# Nanobody replacements at a helical surface of acetylglutamate kinase

The nanobody covered a mostly helical surface of acetylglutamate kinase from Bacillota, where a leucine-rich hydrophobic patch was bordered by charged side chains. All structures and binding outcomes described here were computed rather than measured.

Target sequence: MYNSNYANENICYTYNQIQLINEFRKLWEQHIMWTRSFIISLVNDLGDLDPVTTRLLRNPTDFANSLRPFYGNEKAAKFEQLLKDHLLIASQLVTAAKKGDTQAVDSLRKKWYENADQIAMFLAQINPYWNQQTWQMMLYEHLKLVENEAVTRISGQYNENVSLFDSMEKQALAMADQMSYGIINQFYIQ

Starting nanobody: QVQLVESGGGPVEAGGSLRLSCAASGRIDGDYSMAWFRQAPGKEREFLSVLNGFLGRTSIADSVKGRFTMSRDPAKITVYLQMNGLKPEDTAVYYCAAYDVYGTLRDVKRGEYLDWGQGTQVTVSS

Numbering is sequential along each chain and follows no antibody scheme. In the starting model, the binder's CDR2 placed F54, L55 and R57 on the patch around target F38, L49 and L87. From CDR3, V101 and Y102 met target L88.

## T104→D

Binder T104, in CDR3, only grazed target T54. Carrying T104→D, the nanobody was predicted to bind better than the starting design, and it became the current lead. The aspartate touched T54 just as lightly, so the contacts did not explain the gain.

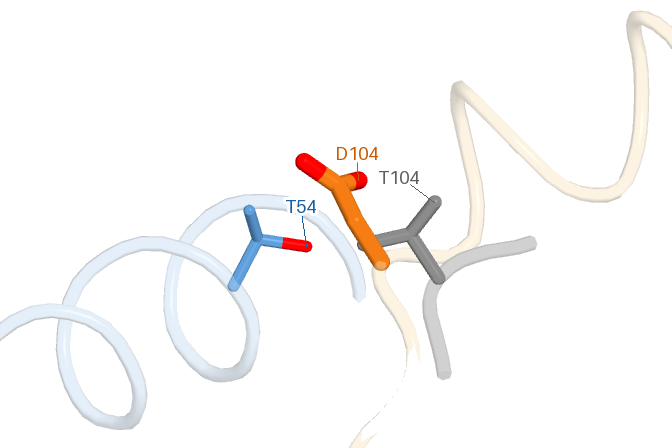
T104→D beside target T54, with the old side chain in gray, the new one in orange and the target in blue. In every panel, a dashed line is a polar contact in that particular model; some don't hold up in repeat predictions, and the text doesn't count them.

## Y102→M/D104→R

Binder Y102 lay against target K84 and L88 and hydrogen-bonded to D85, while binder D104 brushed target T54. With Y102→M/D104→R, the predicted result was a large loss of binding. No reliable bound arrangement emerged. Either the missing tyrosine ring and hydroxyl or the charge reversal could have been responsible.

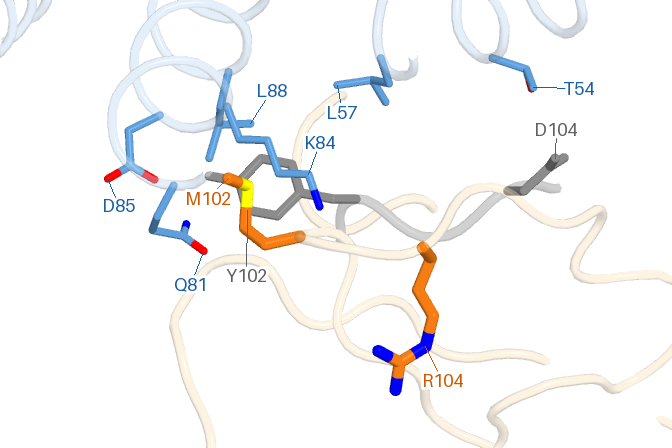
Y102→M/D104→R superimposed on the earlier pose, with target T54, K84, D85 and L88.

## G53→D

Binder G53, in CDR2, made only marginal contact with target L88. Mutant G53→D behaved in the model as a severely compromised binder and could not be placed with confidence. A charged side chain may have suited the nearby leucine poorly, or the loop may have needed glycine's flexibility.

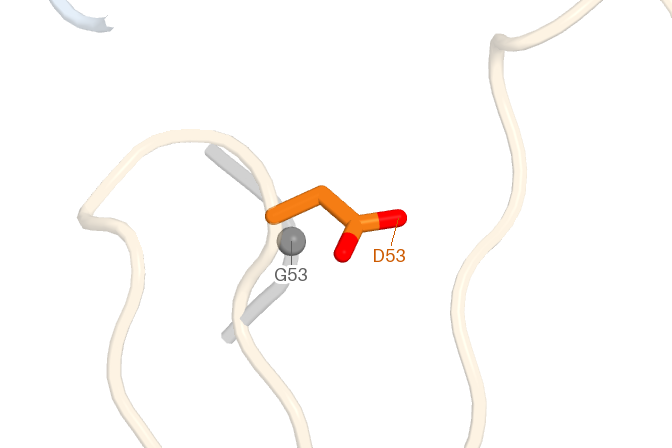
G53→D, with no target residue near enough to be drawn.

## F54→I/L55→V

Binder F54 nestled among target F38, T53, L57, L87, L88 and S91, with a backbone hydrogen bond to S91. Binder L55 rested on target F38 and L49. Carrying F54→I/L55→V, the nanobody was expected to bind far worse than the current lead. Its position became uncertain. The smaller, β-branched side chains probably filled the patch less well, although their effects were not separated.

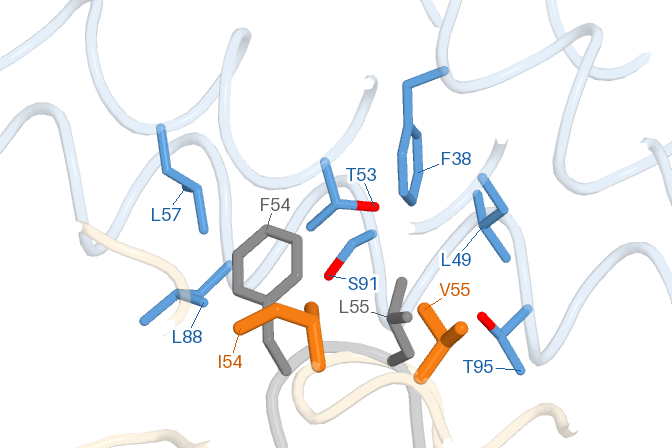
F54→I/L55→V among target F38, L49, T53, L57, L88 and S91.

## L55→T

This replacement altered only binder L55, which leaned on target F38 and L49. With L55→T, the computed result was an improvement in binding, and the mutant became the current lead. Threonine sat against target L49 and T53, and binder R57 gained a hydrogen bond to the backbone of target L46. The compact, partly polar side chain may have let CDR2 settle more favorably.

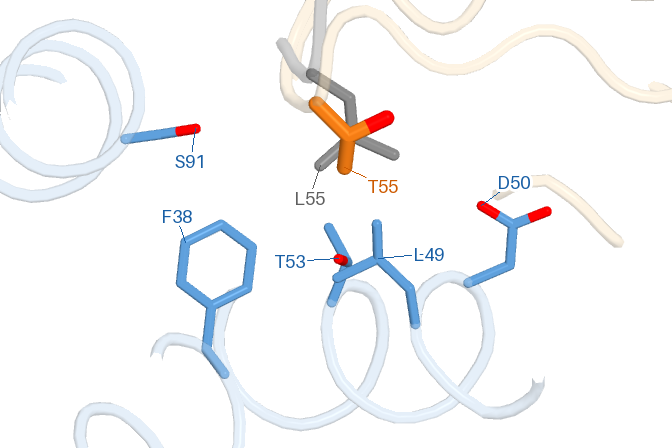
L55→T with target F38, L49, D50 and T53.

## T55→F

Binder T55 contacted target L49 and T53. Mutant T55→F was modelled as a much poorer binder than the current lead, with no dependable placement. The aromatic ring was probably too bulky for a site that had accommodated leucine and threonine.

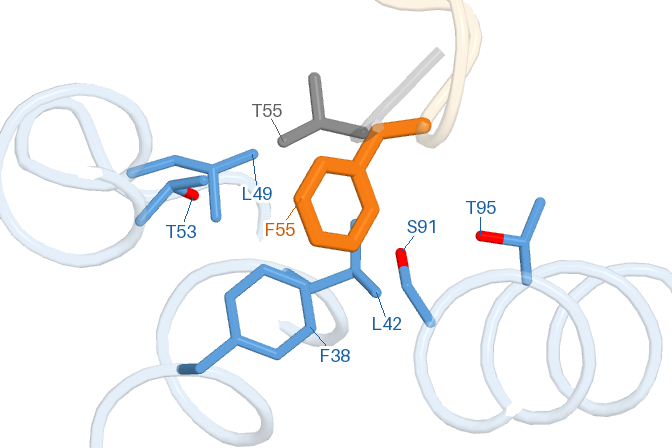
T55→F superimposed on the earlier pose, with target F38, L42, L49 and T53.

## F54→Y/R57→K

Binder F54 occupied the hydrophobic patch, while binder R57 lay along target D45 and L49 and hydrogen-bonded to the L46 backbone. Carrying F54→Y/R57→K, the nanobody was predicted to bind far worse than the current lead. The complex was poorly defined. Tyrosine may have pushed a hydroxyl into nonpolar surroundings, or lysine may have failed to reproduce arginine's hydrogen bonding.

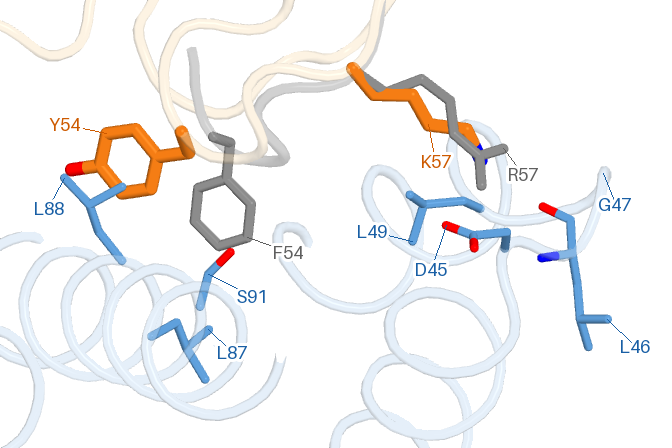
F54→Y/R57→K superimposed on the earlier pose, with target D45, L46, L49, L87, L88 and S91.

## F54→I

Binder F54, which reached from target F38 and T53 across to L87 and L88, was next replaced alone. With F54→I, the expected result was a large loss of binding. No convincing pose was found. This replacement was therefore damaging without L55→V, suggesting that hydrophobicity was insufficient and that the site favored the size and flat shape of the ring.

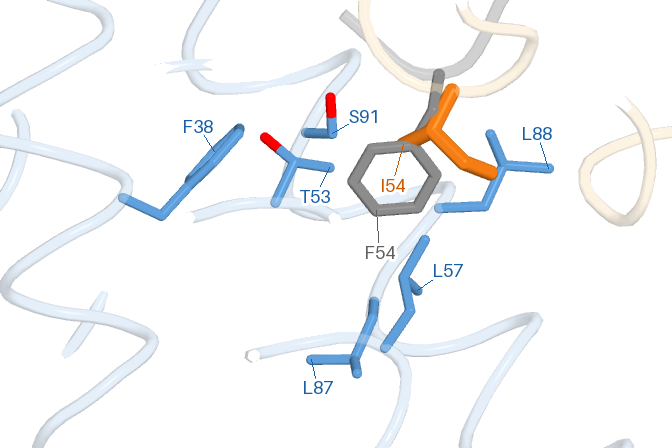
F54→I among target F38, T53, L57, L87, L88 and S91.

## D31→K/S59→R

Binder D31, in CDR1, had no consistent target contact, and binder S59, in CDR2, hydrogen-bonded to target D50. Mutant D31→K/S59→R behaved in the prediction as an improved binder and became the current lead.

K31 formed a salt bridge with target D85 and lay against L88, whereas R59 only skimmed D50. Binder R57 moved its hydrogen bond from the backbone of target L46 to that of L42. Lysine plausibly suited an acidic residue bordering a leucine, but neither replacement was tested alone, so neither could be credited.

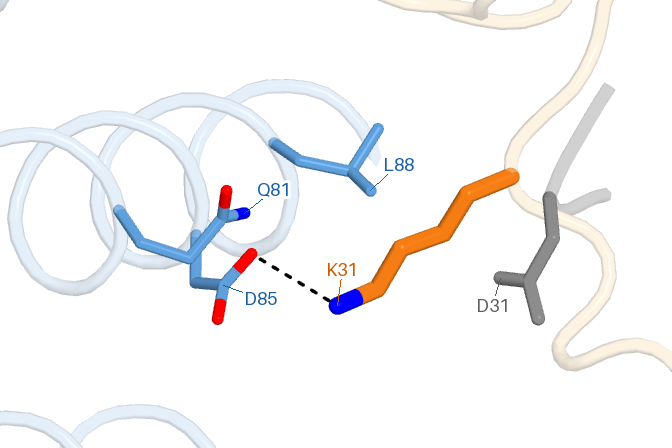
D31→K with target Q81, D85 and L88.

## G30→Y

Binder G30, in CDR1, made no lasting contact with the target. Carrying G30→Y, the nanobody was predicted to bind worse than the current lead. The tyrosine did reach target L88 and Q92, but losing glycine's backbone freedom may have cost more than this packing returned.

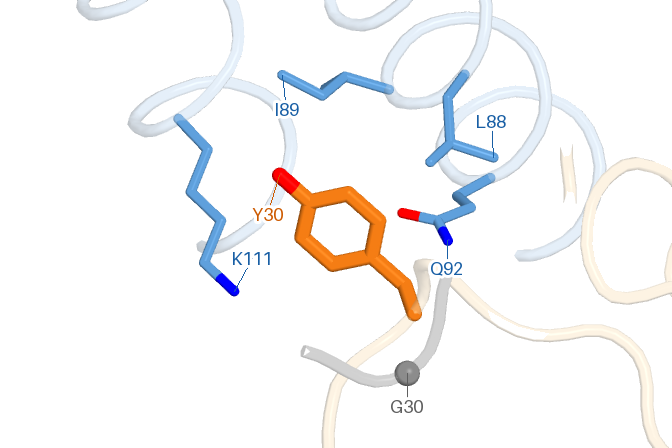
G30→Y with target L88, I89, Q92 and K111.

## T55→L/L105→R

Binder T55 touched target L49 and T53, and L105 in the binder's CDR3 rested against target D50. With T55→L/L105→R, the computed result was a severe loss of binding. The nanobody had no well-defined position, despite the introduction of a positive charge near D50. Leucine at binder position 55 had supported a bound pose earlier, which cast suspicion on L105→R without isolating it.

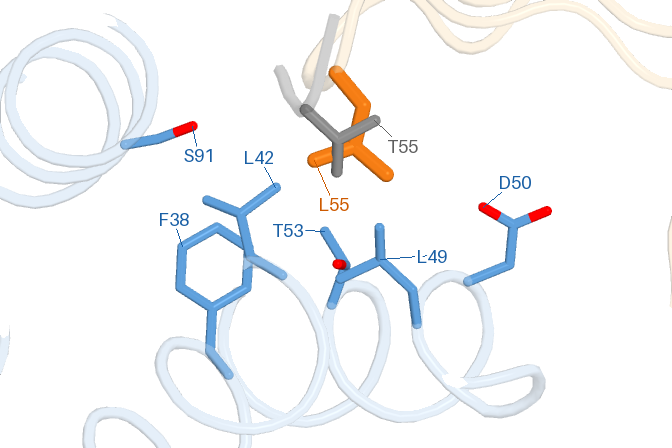
T55→L with target F38, L49, D50 and T53.

## G30→Y/M34→L

Neither G30 nor M34 in the binder's CDR1 engaged the target consistently. Mutant G30→Y/M34→L was modelled as a weaker binder than the current lead. Neither new side chain made stable contact, and the hydrogen bond from binder R57 returned from target L42 to L46. The loss resembled that of G30→Y alone, with no evident rescue by M34→L.

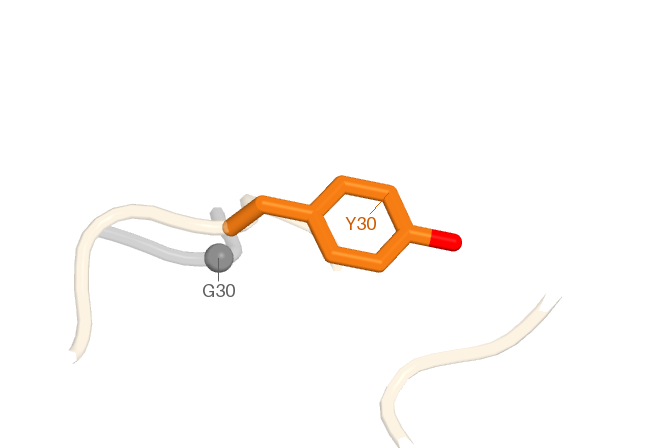
G30→Y, with no target residue within drawing range.

## T58→I

Binder T58, in CDR2, had no regular partner on the target. Carrying T58→I, the nanobody was expected to bind about as well as the current lead, which was retained. Isoleucine also found no partner, which probably explained the tolerance.

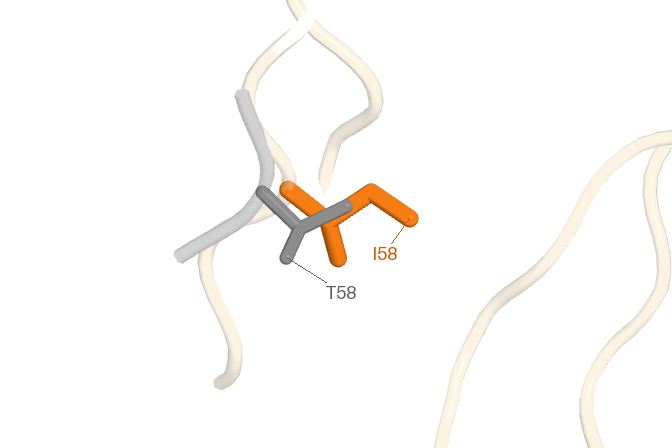
T58→I, with no target residue close enough to appear.

## I28→T

Binder I28, in CDR1, lacked persistent target contact. With I28→T, the predicted result was essentially no change in binding, and the replacement was not kept. Threonine likewise stayed unengaged, suggesting that this side chain mattered little to the interface.

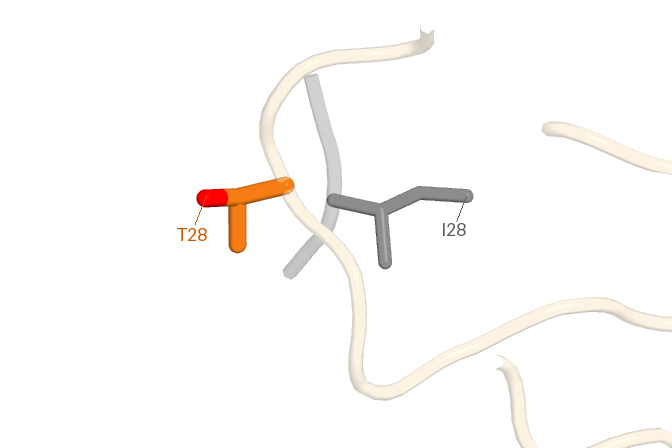
I28→T, with no target residue near enough to show.

## G30→Y/R106→E

Binder G30 had no sustained target contact, while R106 in CDR3 lightly touched target T54. Mutant G30→Y/R106→E behaved in the model as a far weaker binder than the current lead. Neither new residue held a contact. The loss exceeded that of G30→Y alone, suggesting an added cost from the charge reversal, though the faint original contact did not explain its size.

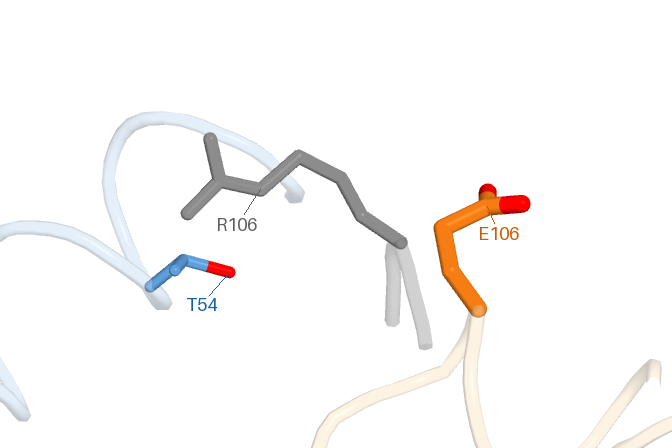
R106→E beside target T54.

## R57→W/Y102→Q

Binder R57 hydrogen-bonded to the target L42 backbone and formed a salt bridge with D45, close to the like charge of K98. Binder Y102 contacted target K84, D85 and L88. Carrying R57→W/Y102→Q, the nanobody was predicted to bind far worse than the current lead. No trustworthy pose remained. Losing the salt bridge, the tyrosine's aromatic packing or both could have accounted for this.

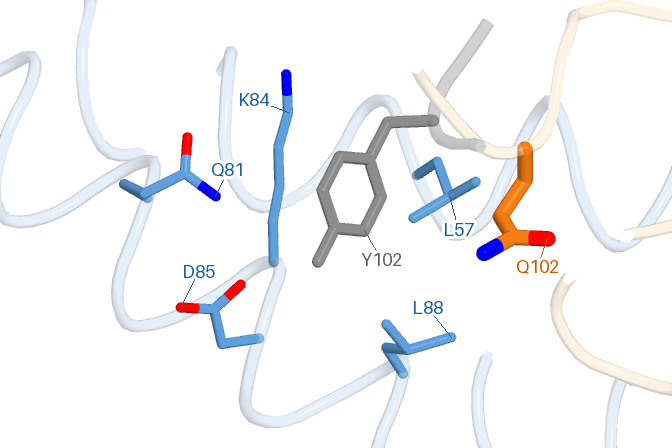
Y102→Q superimposed on the earlier pose, with target K84, D85 and L88.

## Final design and the target's preferences

The best design carried D31→K/L55→T/S59→R/T104→D. It was predicted to bind far better than the starting nanobody, with moderate confidence in the modelled interface.

Final nanobody: QVQLVESGGGPVEAGGSLRLSCAASGRIDGKYSMAWFRQAPGKEREFLSVLNGFTGRTRIADSVKGRFTMSRDPAKITVYLQMNGLKPEDTAVYYCAAYDVYGDLRDVKRGEYLDWGQGTQVTVSS

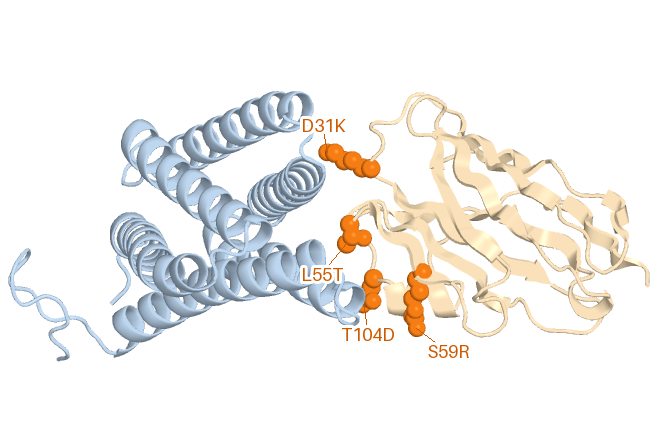
The final complex, with the target in pale blue, the binder in pale orange and the side chains that differ from the start as orange spheres.

The predictions favored a hydrophobic center with complementary polar edges. At the center, they favored phenylalanine at binder position 54, against target F38, L57, L87 and L88, and a compact threonine at binder position 55, against target L49 and T53. At one edge, binder K31 and Y102 combined polar bonds to target D85 with packing on L88, which binder V101 also touched. At the other, binder R57 paired with target D45, and binder L105 lay against target D50. These edge residues were never varied alone, so their individual requirements remained less certain. Aspartate was preferred to threonine at binder position 104, for no evident structural reason.

The predictions disfavored isoleucine at binder position 54, a bulky ring at 55, aspartate in place of G53 and tyrosine in place of G30. Paired replacements that removed binder R57, Y102, L105 or R106 also fared poorly, favoring retention of the aromatic, aliphatic and basic side chains already there.